# Fitting a nanobody to a TrmB-family protein

An arginine stood out at this site: a positive charge on a loop, next to a largely hydrophobic patch of strand and helix. It belonged to our target, a transcription regulator TrmB N-terminal domain-containing protein. All the structures and binding effects here were model predictions, and experiments might show something different.

The target sequence: MKELSNRQRAVELLQKLGLKEYEAKCFVALWRLPKGTAKEISETSDVPRTRVYDAIQVLEAKGFVEVQHSNPQQFRAVSVDEAAETLRQKYESRTETLIEAIEDIEPAASDADEEVTHEVWSLSGGSAIANRTQQLIDSANQEIIFVVAREDALTEELLEYLRTVQQTGISILIGAVDEPLRSRVQNELPDVRTFVSGLEWLNGSPPNQSDEVTISLLLLVDQNTILVSSIHEKNNNESEKERAVFGRGFDNGLVVIVRRLMATGLQSTDDS

The starting nanobody: EVQLVESGGGLVQAGGSLRLSCVASGITVSNRYMAWYRQPPGNERDWVATIWQDDTSYADSVKGRFTVSRDNAKNTLYLQMNSLEPEDTATYYCWDFNDGIWGQGTLVTVSS

Predicted starting complex, target first:
Amino acid sequence: MKELSNRQRAVELLQKLGLKEYEAKCFVALWRLPKGTAKEISETSDVPRTRVYDAIQVLEAKGFVEVQHSNPQQFRAVSVDEAAETLRQKYESRTETLIEAIEDIEPAASDADEEVTHEVWSLSGGSAIANRTQQLIDSANQEIIFVVAREDALTEELLEYLRTVQQTGISILIGAVDEPLRSRVQNELPDVRTFVSGLEWLNGSPPNQSDEVTISLLLLVDQNTILVSSIHEKNNNESEKERAVFGRGFDNGLVVIVRRLMATGLQSTDDS
Amino acid sequence: EVQLVESGGGLVQAGGSLRLSCVASGITVSNRYMAWYRQPPGNERDWVATIWQDDTSYADSVKGRFTVSRDNAKNTLYLQMNSLEPEDTATYYCWDFNDGIWGQGTLVTVSS
């Protein structure tokens, strides 16, 4: 029962990675065999024998299958780790080619580069928000202030990146919505200044509301650039579960609001 | 009403020193997140130094030469500037994080 479910899942995932159904089925069958003839592959995969050779030819061209030129021919899948690395390298190469193609496109002249202090932009999806967060941090010249509302907002990837950025001399301050979270942050980042933000209400919905949208992270870069992320707990679409807004400018209304919210914790974090 | 009033600017020879003052009214400078910025002639404002509680931070161009401090009894923020260079010529502004208030500025001119 579980083995059949795992086998079907592997076929589906391989199809999402660019293999056709029979190619995926043959690859999964070969992974279970140490090696096999086309007949043995057909019997193991339930792929018609007449279709196995075409599927194997594609797998061989993609570097997923080795051929022993015996009589009859025998085929063997490369290791899962080797196949995964081949796929990873292929997509990296495609991405680089895409970047080069896009960089050759002349952008239309527009007023899009004109800074307007009231503009606020939005982004959805955890990976896109993480990439934007790193890009904003990279643009910092003086200081980065985070306020984290949830422990999971500080992913291991972000923590490692902050340790690296701190070594460049950028000032980093991290506010946490409560003392237990501040202590956990301090343990992960011993050389970073931390404070209690005074914004405990960011941890949950307002009373009497069923809305499951919570603020996850507030980021301020160089006093004039912000990102605010939120988690939409009731959204079943994972790509829409996390959203962020960002803005730039000392006079940008969102920047002013976020700065004033952070000021509450910064003013109140001394021993007074 | 919150006001920040800078003073102590003037003309100084390269290698010299000045101490700028920022007297606050309407707020208490103790424990506040406050900063110094400067605007060189014909340029945008650049960050110089920040103070929060006992913690201070400095732009790379002024590290080791400038020191930010405060005197809570006088409700005053200071910027001690040593080893001044012609590139330090600018109008210096005091800034309050909480309310986003700027002072009027005090001009520092460093002659070569």

Residues were numbered sequentially along each chain, without an antibody numbering scheme. That arginine was the target's R193, and the binder met it with W52, Q53 and D55 of CDR2. In CDR1, Y33 hydrogen-bonded to the target's E143 and Q223, while CDR3 lay against the helix carrying R259, A263 and L266. Each mutant was compared with the parent sequence, meaning the best design up to that point.

## 1. D55->T

We began in CDR2, where the binder's D55 rested against the target's R193 and formed a salt bridge with it. The change to threonine was predicted to be neutral, so the parent sequence stayed. T55 hydrogen-bonded to the same arginine, and the binder's W95 gained contact with the target's F250. In this setting, a hydroxyl could apparently stand in for the charge.

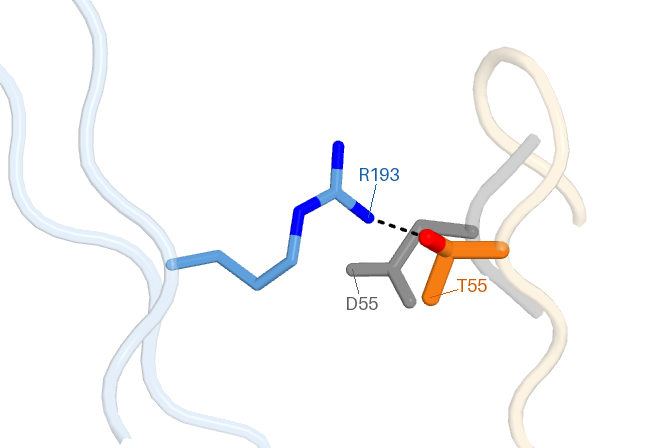
D55->T beside the target's R193, with the old side chain in gray, the new one in orange and target residues in blue. In every panel, a dashed line is a polar contact in that particular model; a bond that most other predictions lack is treated as absent in the text.

## 2. Q53->A, S57->V and F97->W

In CDR2, Q53 had hydrogen-bonded to the target's R193, and S57 had grazed its S171. In CDR3, F97 had nestled among the target's I145, L220, Q223, R259, M262, A263 and L266. This mutant was predicted to bind far worse and was dropped. It had no reliable pose. Tryptophan may have been too large for that pocket, but the three changes could not be separated.

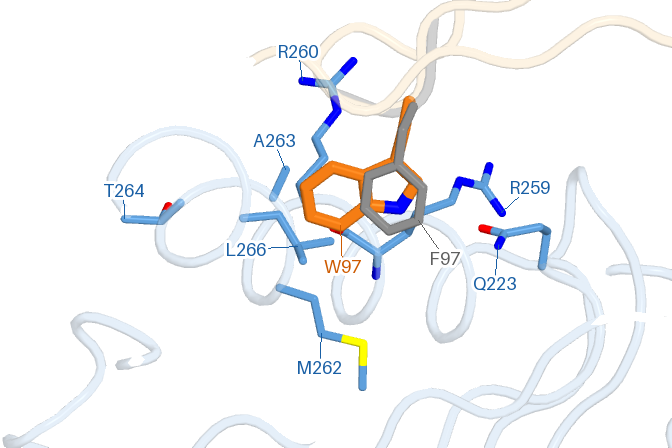
F97->W laid onto the parent's pose, near target residues including Q223, R259, M262, A263 and L266.

## 3. W95->Y

Staying in CDR3, W95 had lain against the target's Q223 and R259. The predicted effect of tyrosine was strongly negative, and we kept tryptophan. The mutant could not be placed with confidence. Since this was a lone change, it suggested that the broad indole ring supplied packing that a smaller aromatic ring could not.

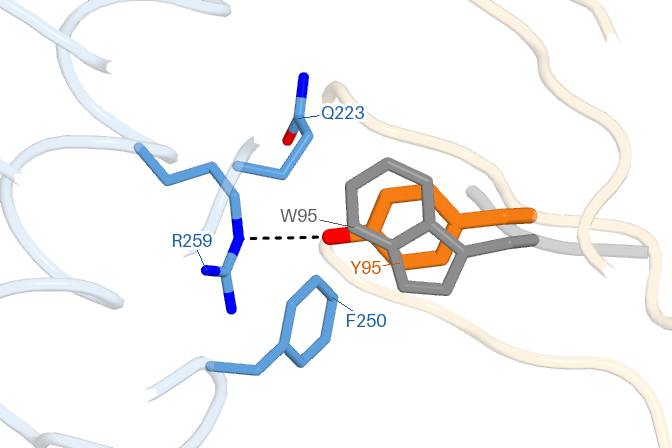
W95->Y with the target's Q223, F250 and R259.

## 4. N31->R, S57->G and F97->L

Here each CDR had a change. N31 had hydrogen-bonded to the target's D270, S57 had brushed S171, and F97 had filled the pocket beside the helix. The combination was predicted to be deleterious and was set aside. With no dependable structure to inspect, we could not assign the loss to any one change.

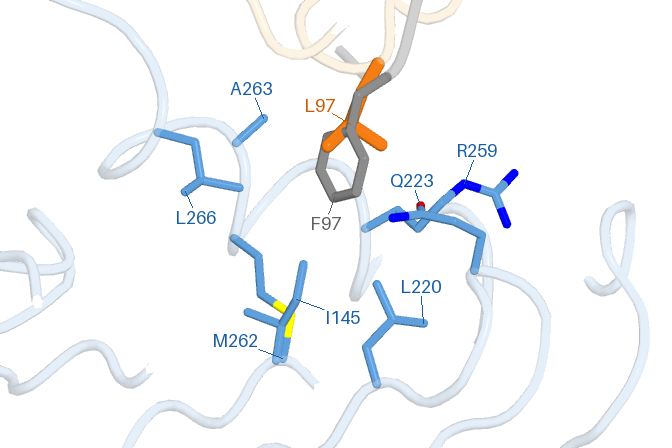
F97->L among the target's I145, L220, Q223, R259, M262, A263 and L266.

## 5. D99->G

D99, in CDR3, had made only glancing contact with the target's R260. With glycine there, the nanobody was predicted to bind worse, so aspartate remained. No trustworthy pose emerged, and such a faint contact hardly explained the result. Glycine may have loosened this version of the loop.

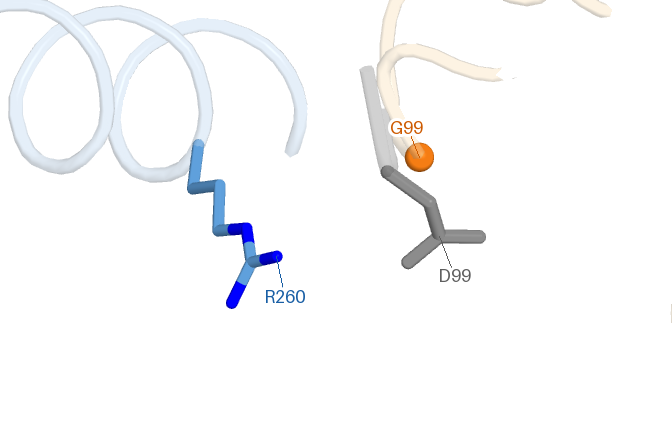
D99->G next to the target's R260.

## 6. Q53->S

Back in CDR2, this change shortened Q53, which had hydrogen-bonded to the target's R193. It was predicted to be neutral and was not carried forward. Serine scarcely reached the arginine, while the binder's Y33 and W95 gained packing against the target's Q223 and F250, respectively. The glutamine's hydrogen bond therefore looked dispensable.

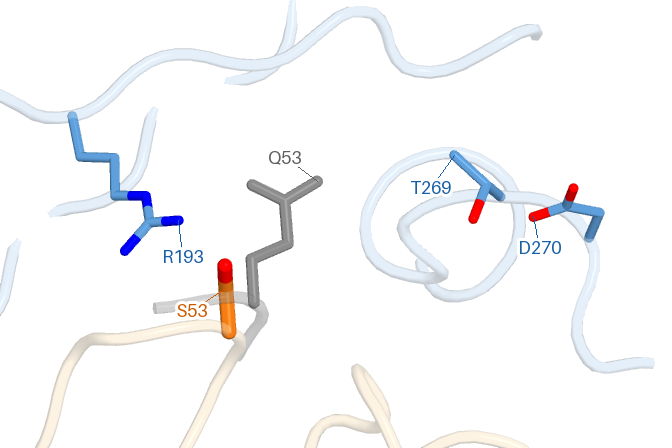
Q53->S with the target's R193, T269 and D270.

## 7. Y33->V, W52->Y and N98->S

Y33 had hydrogen-bonded to the target's E143 and Q223 and leaned on E143 and L173. W52 had covered L173, R193, F195 and L266, with a hydrogen bond to the L266 backbone. N98, in CDR3, had touched A263 and hydrogen-bonded to Q267.

Together, the changes were predicted to be highly deleterious, and the parent sequence stood. The binding geometry became uncertain. Valine could not have reproduced the tyrosine's hydrogen bonds, which offered one plausible reason, though no mutant tested that change alone.

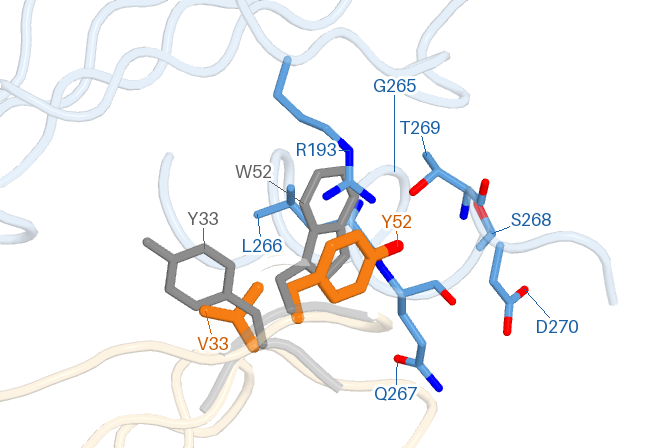
W52->Y and Y33->V laid onto the parent's pose, with the target's R193 and the stretch from G265 to D270.

## 8. Q53->R, T56->V and F97->L

Q53 had its hydrogen bond to the target's R193, T56 in CDR2 had no persistent target contact, and F97 occupied the pocket by the helix. This mutant was predicted to bind better, and it became the parent sequence with all three changes.

Now, what did the new residues do? R53 put a positive charge near the target's R193, normally an unfavorable arrangement. V56 still made no lasting contact, and L97 touched just R259 and A263. Elsewhere, the binder's W95 gained the target's F250, and N98 hydrogen-bonded to the A263 backbone. Those additions may have helped, but the contacts did not clearly explain the gain. We did learn that leucine at 97, also present in mutant 4, was acceptable in different company.

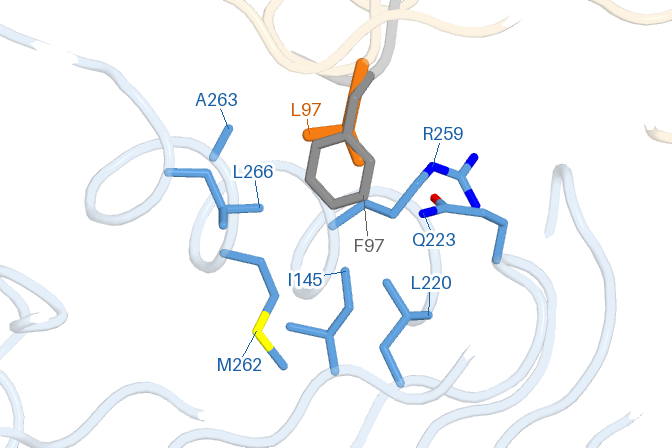
F97->L in the pocket lined by the target's I145, L220, Q223, R259, M262, A263 and L266.

## 9. S30->I, N31->F and L97->V

In the new parent's CDR1, S30 had skimmed the target's D271, and N31 had rested on S268, their backbones joined by a hydrogen bond. L97 had sat against R259 and A263. The predicted effect was sharply negative, and the mutant was discarded. It yielded no convincing pose. Either the hydrophobic residues near a polar stretch of target or the shorter side chain at 97 could have been responsible.

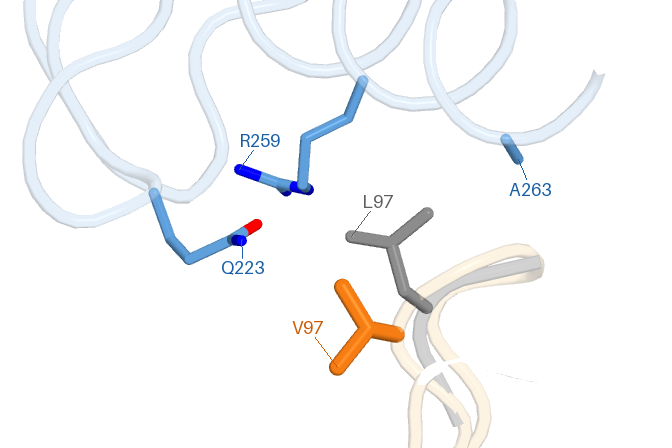
L97->V laid onto the parent's pose, with the target's Q223, R259 and A263.

## 10. S30->N and L97->I

Again the changes fell on S30, at the fringe by the target's D271, and L97, against R259 and A263. Binding was predicted to be much worse, so neither was kept. Once more the placement was unreliable. Valine and isoleucine both branch close to the backbone, a shape that may have suited position 97 poorly. Both mutants also altered S30, however, so that remained a suspicion.

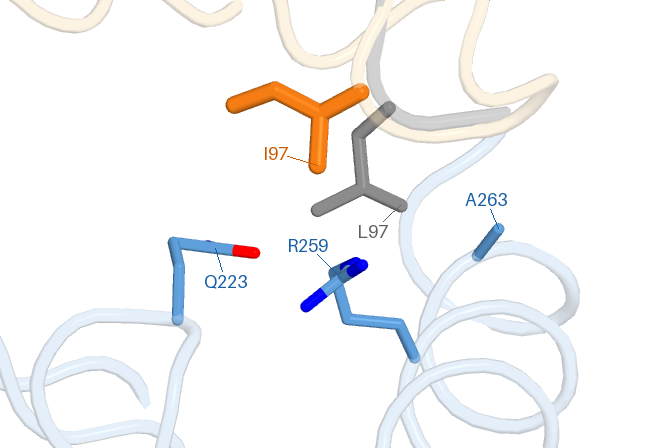
L97->I overlaid on the parent's pose, beside the target's Q223, R259 and A263.

## 11. D55->N

D55 still lay against the target's R193 in a salt bridge, and asparagine offered a similar shape without the charge. The change was predicted to be strongly deleterious, and aspartate stayed. No well-defined complex resulted.

Remember that threonine had been tolerated here, but in a parent with Q53. With the binder's R53 now close to the target's R193, the acid may have been needed to offset two positive charges. Alternatively, threonine and asparagine simply fitted differently.

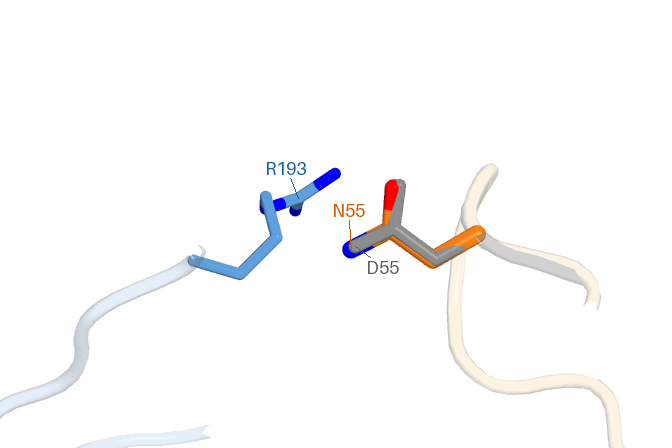
D55->N laid onto the parent's pose, facing the target's R193.

## 12. D99->N

The same chemical swap was made at D99, whose backbone now hydrogen-bonded to the target's R260. Its predicted effect was neutral, leaving the parent sequence as it was. N99 only grazed R260, and the binder's N98 traded its hydrogen bond to the A263 backbone for packing on Q267. The negative charge at 99 seemed to contribute little.

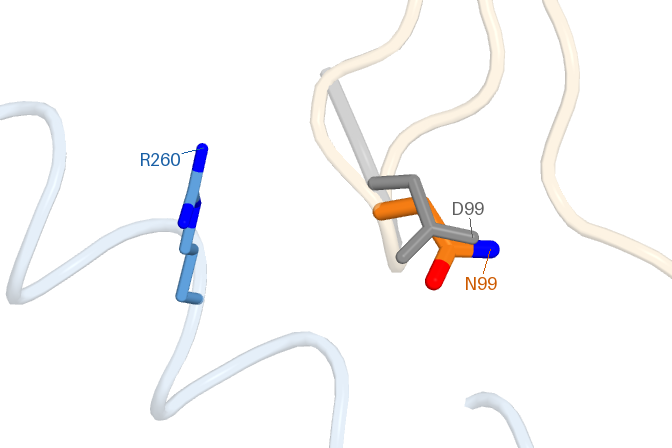
D99->N beside the target's R260.

## 13. N98->G

Next door, N98 had touched the target's A263 and hydrogen-bonded to its backbone. Removing the side chain was predicted to be beneficial, and G98 entered the parent sequence. The glycine's own backbone hydrogen-bonded to the target's Q267. Glycine can adopt backbone angles that strain other residues, so it may have let CDR3 settle more comfortably against the helix.

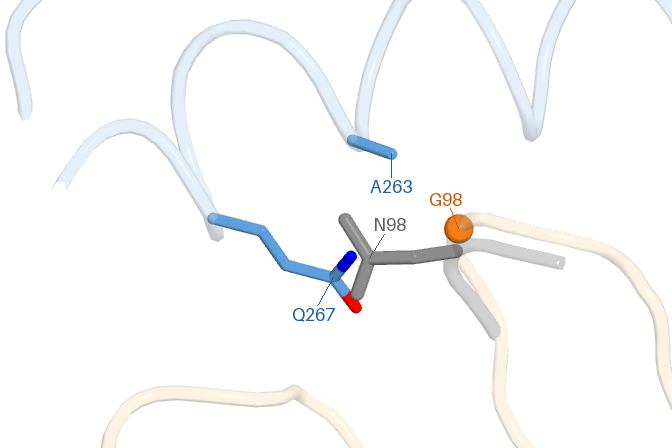
N98->G with the target's A263 and Q267.

## 14. W52->L and L97->F

W52 had spanned the target's L173, R193, F195 and L266 and hydrogen-bonded to the L266 backbone, while L97 by now touched only A263. The pair was predicted to be neutral and was not adopted.

L52 retained packing on R193 and L266, and F97 regained its original pocket contacts. The binder also added hydrogen bonds from framework Y37 to Q223 and from R53 to the L266 backbone, plus a salt bridge from D99 to R260. Gains and losses may have cancelled; a fuller pocket did not guarantee better predicted binding.

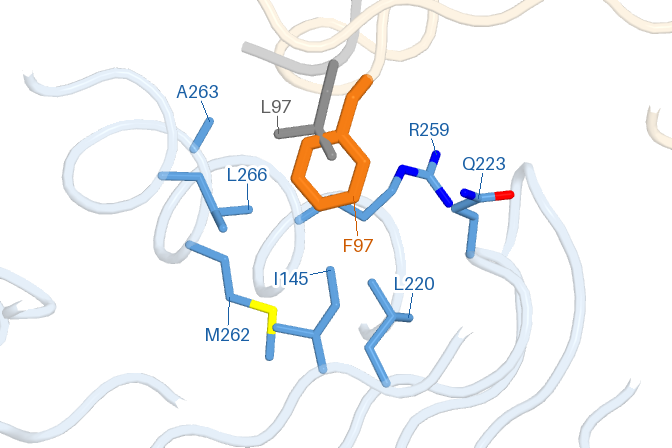
L97->F among the target's I145, L220, Q223, R259, M262, A263 and L266.

## 15. W52->L and D99->G

W52 again started with its broad contact across the target's L173, R193, F195 and L266, and D99 with its backbone hydrogen bond to R260. This mutant was predicted to bind better, and both changes were kept.

The pose shifted. L52 touched only L266, and G99 had no steady partner. The binder's Y33 gained packing on L173 and gave up its hydrogen bond to Q223, which Y37 took over, while framework W47 moved from the target's Q142 to I170. Smaller side chains may have allowed the nanobody to reseat itself, though neither change could be credited alone. D99->G had been predicted to be deleterious in mutant 5, so its effect probably depended on the surrounding sequence.

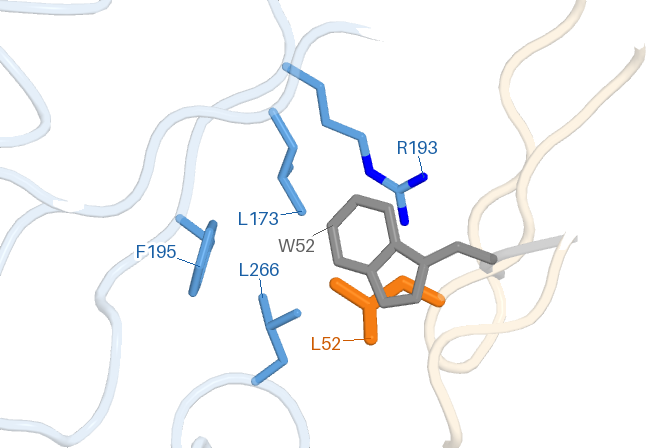
W52->L with the target's L173, R193, F195 and L266.

## What this target wanted

Mutant 15 was the best design overall, carrying W52->L, Q53->R, T56->V, F97->L, N98->G and D99->G. It was predicted to bind far better than the start, with a confidently modelled interface.

The final sequence: EVQLVESGGGLVQAGGSLRLSCVASGITVSNRYMAWYRQPPGNERDWVATILRDDVSYADSVKGRFTVSRDNAKNTLYLQMNSLEPEDTATYYCWDLGGGIWGQGTLVTVSS

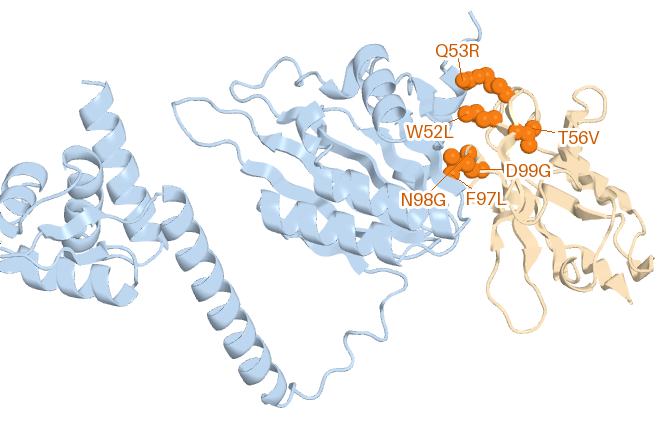
The final complex, with the target in pale blue, the binder in pale orange and side chains that differ from the start as orange spheres.

So, what did the predictions favor? In CDR3, they favored tryptophan at 95, against the target's Q223, F250 and R259, with framework W102 alongside. At 97, leucine or phenylalanine suited the pocket formed by I145, R259, M262 and A263. Glycine was favored at 98, and at 99 only in a mutant that also had G98 and L52.

The binder's Y33 and Y37 supplied hydroxyls for the target's E143, with Y37 also reaching Q223, and W47 covered I170 and S171. In CDR2, leucine at 52 sufficed against L266, while R53 hydrogen-bonded to that residue's backbone and lay on T269. The target's R193, where we started, ended up held by hydrogen bonds from S57 and the backbone of D55.

The predictions argued most clearly against tyrosine at 95, and against asparagine at 55 once R53 was present. Valine, isoleucine or tryptophan at 97 and the loss of Y33 also looked risky, although each was seen only alongside other changes.